# Editing a minibinder against a mycobacterial ester cyclase

The target is an ester cyclase from Mycobacterium sp.

Target sequence: MGTTQDSKALMWRITNEIWNEGRLELIDELIAEDLVDHVETPGLEGSGRSRYRASVEMARAAFPDYQNPLDFVFGEGAFAVSYGRGTGTHQGEFFRIPPTGRKIDVPTFGILRFENGQAVERWGLADNLAMLQQLGLMG

Starting binder sequence: SAEELMARFFIGVAFRFEELKYEPEYKPFVESILKYRELFERHFNGEISLEELLEAFEEEDREDIREIMEAI

Predicted structure:
């Protein structure tokens, strides 16, 4: 069981180095092979680490300038919760939607549970309605 | 506002974990989340000050939370 400080540090590393900087090789180090991922990613097959990797790859391909500058990370024992804003320009295919060229800037919340220095369980809270509205897909 | 956003954040997390609040592995985390949700709600409603809210957090987190709450 990791300490609160370990969990917070790992959440910052995962967000900054994997998602913001695109260091996908770190997924093997920081994400458990059998990750239980409660985040739904329609159209992506598989499970665990491999599905997580595919989701990062899809997001960064669709939004090559993707950034989530976290504002806050809360920790409690083996859990960390992040708050930030997901930003990017829609320049690639995203869930079979052709690039719109529009920008997103949406609140993002992530929850990770850690064991032995790796994320073993993941939840998310994304404002998908705001994202669809920003992309011009809601009206 | 930052207060409103932080309250909605903890409410959202509480909804995700409602069914797990009795599972031993998750219970301390869920109890912590519910406590912070209530504290942010009380601050938002004017019942406690920002300083009273911050006292519930670890010292190293207080400056980050203060900066978020004061960025309005």
């Amino acid at each position: 069981m990791g300490t609160t400080q370990d969990s917070k540090a790992l959440m910052w590393r995962i967000t900054n180095e994997i998602w913001n900087e695109g260091r996908l090789e770190l997924i093997d180090e920081l994400i458990a092979e059998d990750l239980v991922d409660h985040v739904e990613t329609p159209g992506l097959e598989g499970s665990g680490r491999s599905r997580y990797r595919a989701s990062v790859e899809m997001a960064r391909a669709a939004f090559p300038d993707y950034q989530n500058p976290l504002d806050f990370v809360f920790g409690e024992g083996a859990f960390a919760v992040s708050y930030g804003r997901g930003t990017g320009t829609h320049q690639g295919e995203f869930f079979r939607i052709p690039p719109t060229g529009r920008k997103i800037d949406v609140p993002t919340f992530g929850i990770l549970r850690f064991e032995n220095g790796q994320a073993v369980e993941r939840w998310g809270l994304a404002d998908n309605l705001a994202m669809l509205q920003q992309l011009g897909l809601m009206g | 506002s930052a207060e409103e956003l932080m309250a909605r954040f903890f409410i959202g997390v509480a909804f995700r974990f409602e069914e797990l609040k009795y599972e031993p592995e998750y219970k301390p985390f869920v109890e912590s989340i519910l406590k912070y949700r209530e504290l942010f709600e009380r601050h938002f409603n004017g019942e406690i000050s920002l300083e009273e809210l911050l006292e519930a957090f670890e010292e190293e987190d207080r400056e980050d939370i203060r900066e978020i709450m004061e960025a309005i």

All structures and binding outcomes here are computed rather than measured.

## E60F+I65L

Versus the parent, here the starting design, the E60F+I65L mutant is probably the weaker binder. In the parent's helix 4, Glu60 hydrogen-bonds to target Gln5 and Ile65 packs on target Phe72. Phenylalanine cannot make that bond, and leucine branches differently, but the mutant has no reliable pose to show which matters. The parent stays.

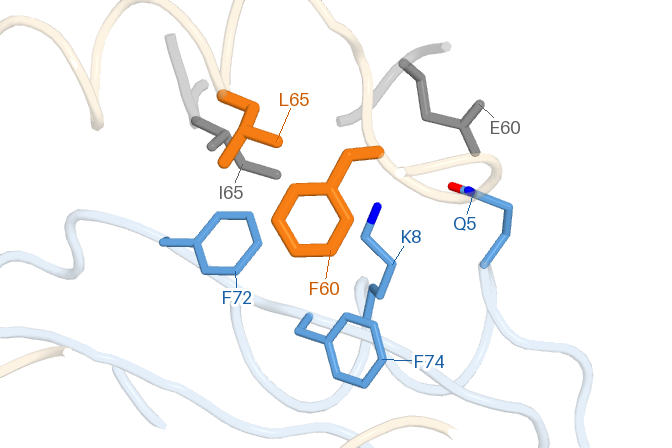
E60F+I65L laid onto the parent's pose near target Gln5, Lys8, Phe72 and Phe74, with old side chains gray, new ones orange and target residues blue. Here and below, any dashes link polar atoms that lie close in one sampled model; the text goes by what most predictions agree on, which may be fewer bonds.

## V13I+I68V

Relative to the parent, predicted binding improves greatly with V13I+I68V. In binder helix 1, the larger Ile13 keeps valine's contact with target Ile111. In helix 4, Ile68 touches only target Asp71, whereas the smaller Val68 also reaches Phe72 and Tyr83. Binder Met6 gains target Phe109, and binder Phe10 and Phe57 gain target Phe74. The pair may let the binder seat more closely, and both edits are carried forward.

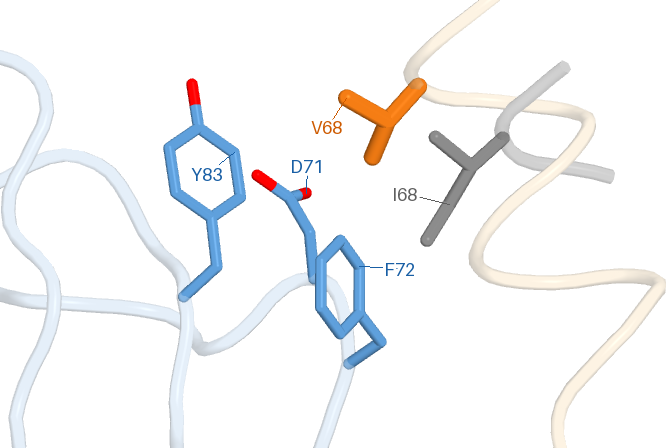
I68V beside target Asp71, Phe72 and Tyr83.

## F57I+I65V

With F57I+I65V in place, predicted binding falls sharply. The parent's loop residue Phe57 lies against target Phe74, and its Ile65 against target Phe72. Both replacements are smaller and plausibly leave these rings less covered, though no dependable pose emerges. Neither edit is kept.

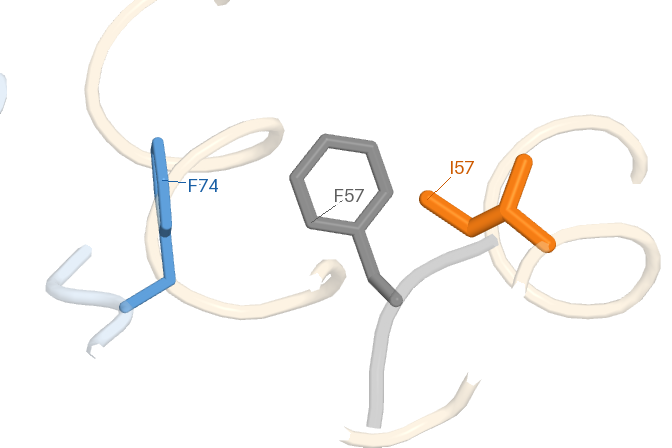
F57I laid onto the parent's pose beside target Phe74.

## E25Q+D61E

The E25Q+D61E mutant gains predicted affinity. In the binder's loop, Gln25 removes a negative charge near target Glu115 and only grazes the surface. In helix 4, Glu61 keeps aspartate's salt bridge to target Lys8 and, being longer, also packs on Phe74. Binder Arg16 gains a hydrogen bond to the target's Gly124 backbone, while binder Glu58 loses its bridge to Lys8. Either edit could be responsible, and this mutant becomes the parent.

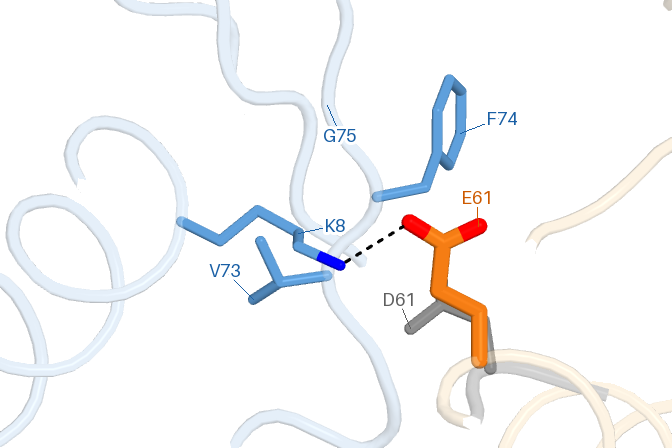
D61E with target Lys8, Val73, Phe74 and Gly75.

## R16M+Q25E

With R16M+Q25E, the binder likely ranks above the parent. Position 16 in binder helix 1 trades its hydrogen bond to the target's Gly124 backbone for packing on Trp123, a broad ring well suited to methionine's flexible, nonpolar chain. The restored binder Glu25 forms a salt bridge with target Arg113. Both changes make chemical sense, and both go forward.

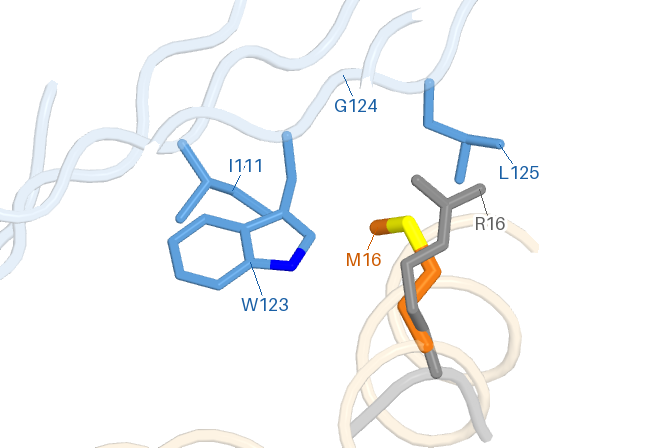
R16M near target Ile111, Trp123, Gly124 and Leu125.

## F29Q+V68L

Versus the parent, F29Q+V68L is probably a much weaker binder. Phe29, in binder helix 2, normally rests on target Glu76, Phe79, Val81 and Ile111, a mostly hydrophobic patch that should suit glutamine poorly. Leucine may also crowd binder Val68's site by target Phe72 and Tyr83. The mutant cannot be placed with confidence, and the parent stands.

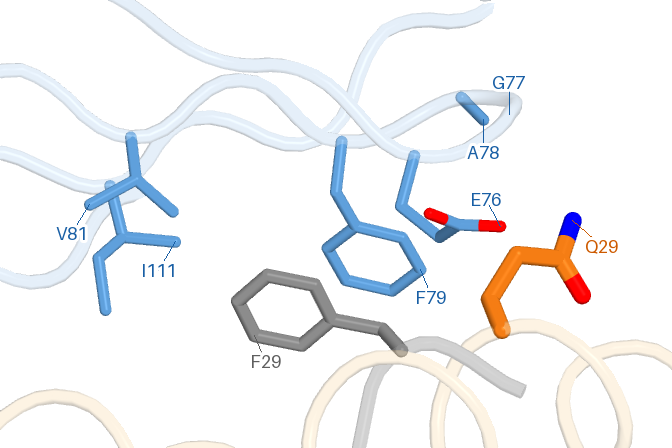
F29Q near target Glu76, Phe79, Val81 and Ile111.

## Y26F+F29L

Predicted binding deteriorates markedly with Y26F+F29L. Without its hydroxyl, position 26 in binder helix 2 loses its hydrogen bond to target Glu121, though it keeps Phe79 and Trp123 and adds Ile111. Binder Leu29 gives up target Ile111 and picks up Phe74. The pose shifts, and helix 1 exchanges several contacts. Hydrophobicity alone seems insufficient here, and the edits are dropped.

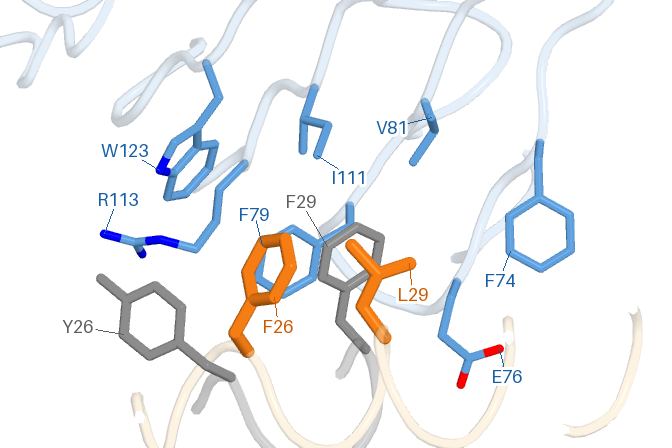
Y26F+F29L among target Phe74, Phe79, Val81, Ile111 and Trp123.

## F29R+I65E

With F29R+I65E in place, predicted binding drops steeply. Both edits put charge where the parent has nonpolar packing, at binder Phe29 over target Phe79, Val81 and Ile111, and at binder Ile65 on target Phe72. Burying those charges would be costly, although there is no trustworthy pose to inspect. The parent is retained.

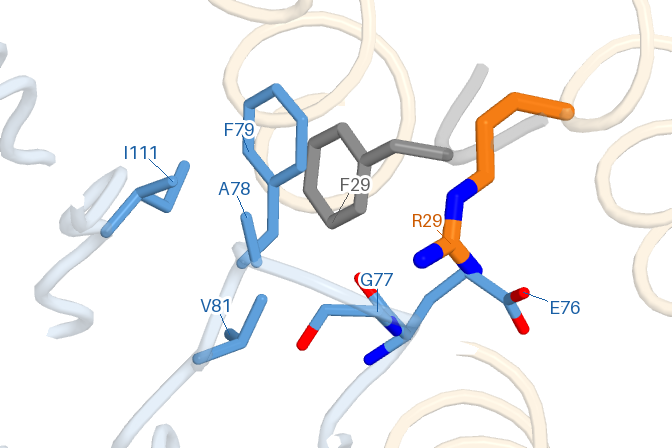
F29R laid onto the parent's pose near target Glu76, Phe79, Val81 and Ile111.

## F10W+F29Y

The F10W+F29Y mutant loses much of its predicted affinity. In binder helix 1, Trp10 keeps target Phe74 but loses Phe109. Binder Tyr29 leaves target Val81 and Ile111 for Met1 and Gly77, perhaps because its hydroxyl fits poorly in the nonpolar patch. Binder Tyr26 also swaps its packing on target Glu121 and Trp123 for Arg113. Neither enlargement is kept.

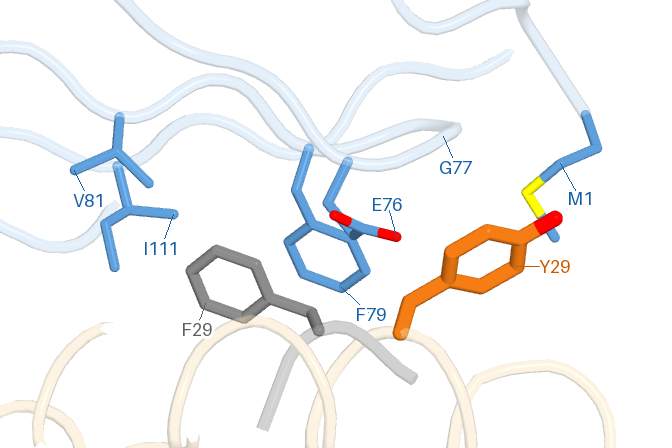
F29Y with target Met1, Glu76, Gly77, Phe79, Val81 and Ile111.

## M6I+E25R

With M6I+E25R, the binder likely ranks far below the parent. Met6 in binder helix 1 spans target Phe72, Tyr83 and Phe109, whereas the shorter, branched isoleucine merely brushes Phe109. Binder Arg25 replaces the salt bridge to target Arg113 with a close approach of like charges. Either could hurt, and both are discarded.

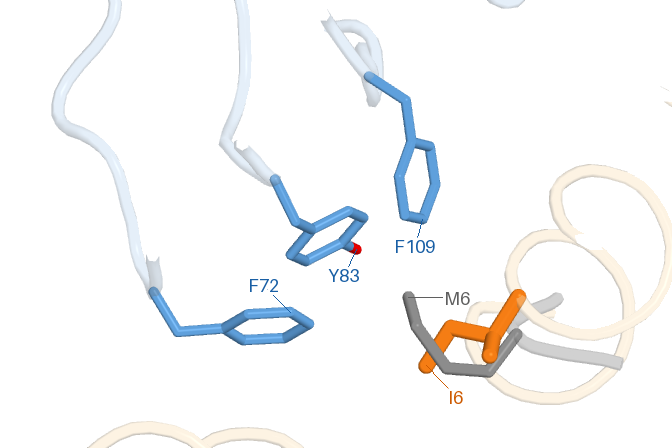
M6I beside target Phe72, Tyr83 and Phe109.

## E25Q+V68I

Versus the parent, the E25Q+V68I mutant probably binds far more weakly. Binder Gln25 gives up the bridge to target Arg113, and binder Ile68 loses target Tyr83. Binder Leu5, Met6 and Phe10 also lose target Pro107, Tyr83 and Phe74, respectively. Since E25Q earlier accompanied a predicted gain, I suspect the extra bulk at 68, though this pair does not isolate it. The parent stays.

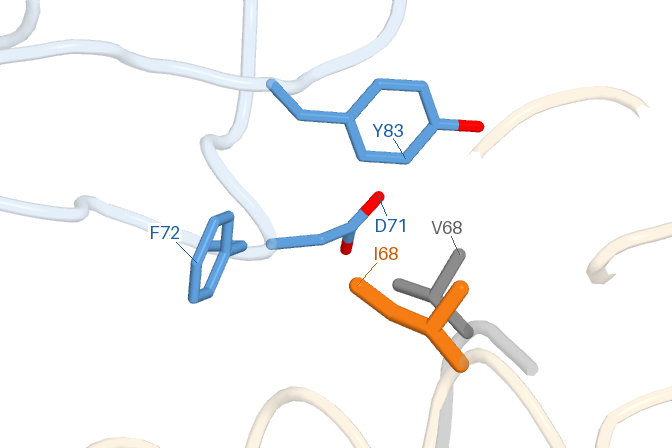
V68I beside target Asp71, Phe72 and Tyr83.

## I13L+D64L

Relative to the parent, predicted binding worsens greatly with I13L+D64L. Binder Ile13 touches both target Phe109 and Ile111 in the current parent, but leucine keeps only Ile111, suggesting that branching matters. In helix 4, Leu64 packs on target Phe72 just as aspartate does. Binder Glu60 loses its bridge to target Lys8, and binder Glu25 comes near the like-charged target Glu115. Neither edit goes forward.

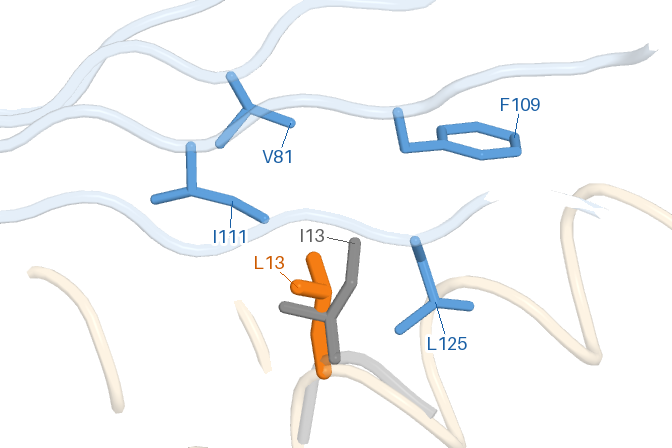
I13L among target Val81, Phe109, Ile111 and Leu125.

## M16Q+Y26H

With M16Q+Y26H in place, predicted binding falls a long way. Binder Gln16 only skims target Trp123, where methionine packs. Binder His26 hydrogen-bonds to target Glu121 and Arg113 and keeps Phe79, but also loses Trp123. Binder Glu61 adds a bond to the target's Gly75 backbone. The new polar contacts apparently cannot repay the lost tryptophan packing, and the parent stands.

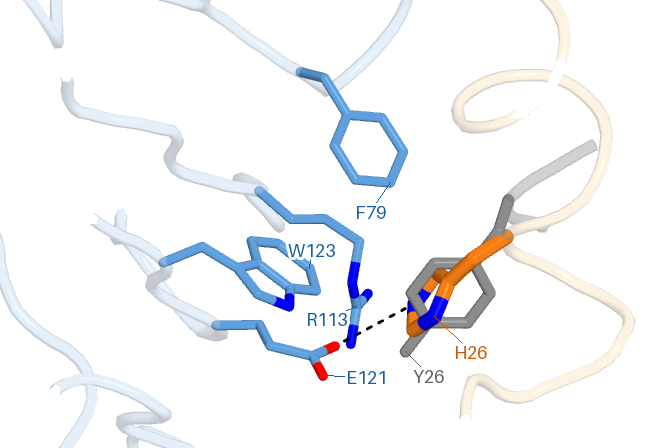
Y26H with target Phe79, Arg113, Glu121 and Trp123.

## L5Q+F17R

The L5Q+F17R mutant is predicted to lose a great deal of affinity. In the parent's helix 1, Leu5 packs on target Tyr83 and Pro107, and Phe17 on target Ile111 and Trp123. Polar replacements presumably weaken both ends of this hydrophobic stripe, but the pose is too uncertain to confirm it. Both edits are dropped.

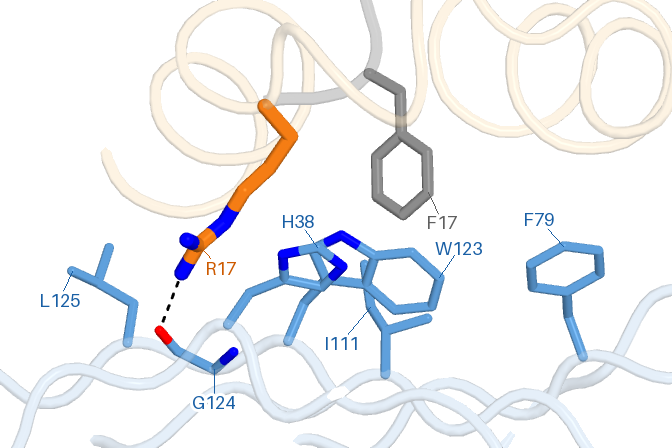
F17R near target His38, Phe79, Ile111 and Trp123.

## M6Q+D64S

With M6Q+D64S, the binder likely ranks well below the parent. Glutamine has roughly the reach of binder Met6 but brings an amide among target Phe72, Tyr83 and Phe109. Serine shortens binder Asp64, which also leans on Phe72. No convincing pose is found, so the cause remains open and the parent is unchanged.

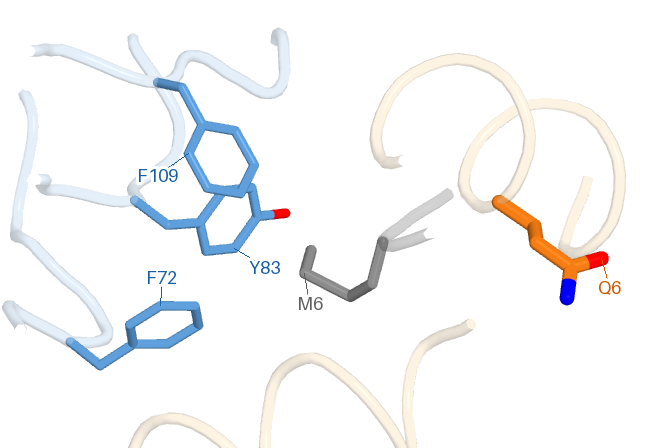
M6Q laid onto the parent's pose beside target Phe72, Tyr83 and Phe109.

## F9Y+F29I

Versus the parent, F9Y+F29I is probably a far weaker binder. In binder helix 1, Tyr9 retains packing on target Pro107, Phe109 and Leu125 and adds hydrogen bonds to the Pro107 and Asp127 backbone. Binder Ile29, however, no longer reaches target Val81 or Ile111, and binder Ile33 loses target Phe74. The contacts point toward position 29, without clearing F9Y. Neither is kept.

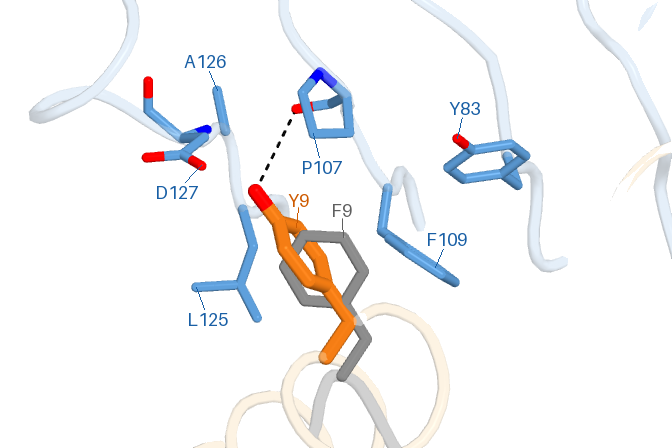
F9Y with target Pro107, Phe109, Leu125 and Asp127.

## F29Y+Y36A

Predicted binding deteriorates sharply with F29Y+Y36A. Binder Tyr29 again leaves target Val81 and Ile111. Further along helix 2, Ala36 still touches target Phe74, with much less surface than tyrosine offers. The pose moves, taking binder Leu5 and Met6 off target Tyr83 and binder Phe10 off Phe74. New contacts from binder Leu20 and Tyr26 seem not to compensate, and the parent stays.

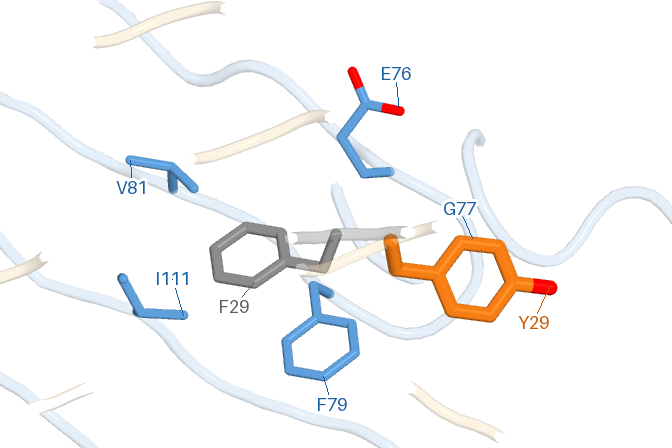
F29Y near target Glu76, Gly77, Phe79, Val81 and Ile111.

## F29L+H43Y

With F29L+H43Y in place, predicted binding falls substantially. Binder Leu29 keeps only target Phe79, while position 43 in helix 2 makes no persistent target contact as either residue. Binder Phe10, Glu60 and Asp64 lose target Phe74, Lys8 and Phe72, despite gains by binder Phe9 and Leu20. F29L is the likelier cause, although H43Y could act indirectly. Both edits are discarded.

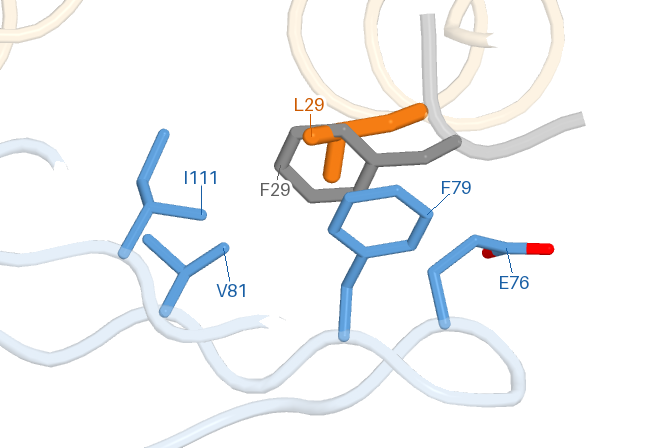
F29L beside target Glu76, Phe79, Val81 and Ile111.

## The resulting design

The best design carries V13I+R16M+D61E+I68V, with Glu25 back as it began. It is predicted to bind far better than the starting design, and its interface is modelled with confidence.

Final binder sequence: SAEELMARFFIGIAFMFEELKYEPEYKPFVESILKYRELFERHFNGEISLEELLEAFEEEEREDIREVMEAI

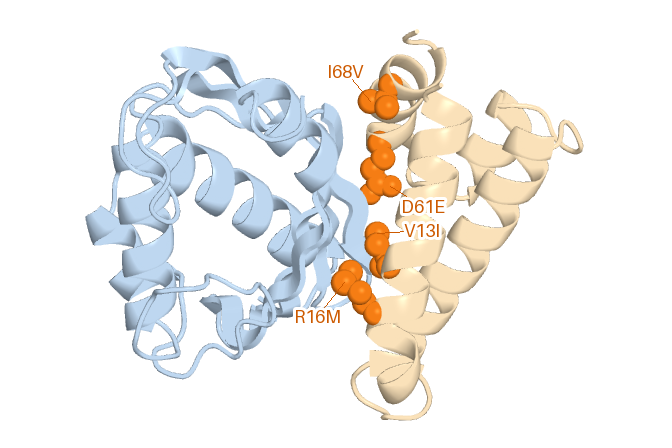
The final complex, with the target pale blue, the binder pale orange and side chains that differ from the start as orange spheres.

## What this target wants

The predictions favor close nonpolar packing across the target's strands. Binder helix 1 supplies Leu5, Met6, Phe9 and Phe10 around target Phe72, Phe74, Tyr83, Pro107 and Phe109, then Ile13, Met16 and Phe17 toward Ile111 and Trp123. Long, flexible methionine appears to suit positions 6 and 16, and branched isoleucine position 13.

In binder helix 2, the models favor Phe29 over target Phe79, Val81 and Ile111. Every mutant that replaces it fares far worse, although each carries another edit. Binder Tyr26 offers both a ring for target Trp123 and a hydroxyl for Glu121. Binder Ile33, Tyr36 and Phe57 cover target Phe74, while Ile65 and a small Val68 fit against Phe72.

At the edges, the preferred design has binder Glu25 facing target Arg113, and binder Glu60 and Glu61 facing target Lys8. The predictions argue against polar or charged groups at the hydrophobic positions, a positive charge at 25, extra bulk at 68, and hydrogen bonds gained at the expense of packing. Because the edits all come in pairs, these preferences are inferences rather than isolated effects.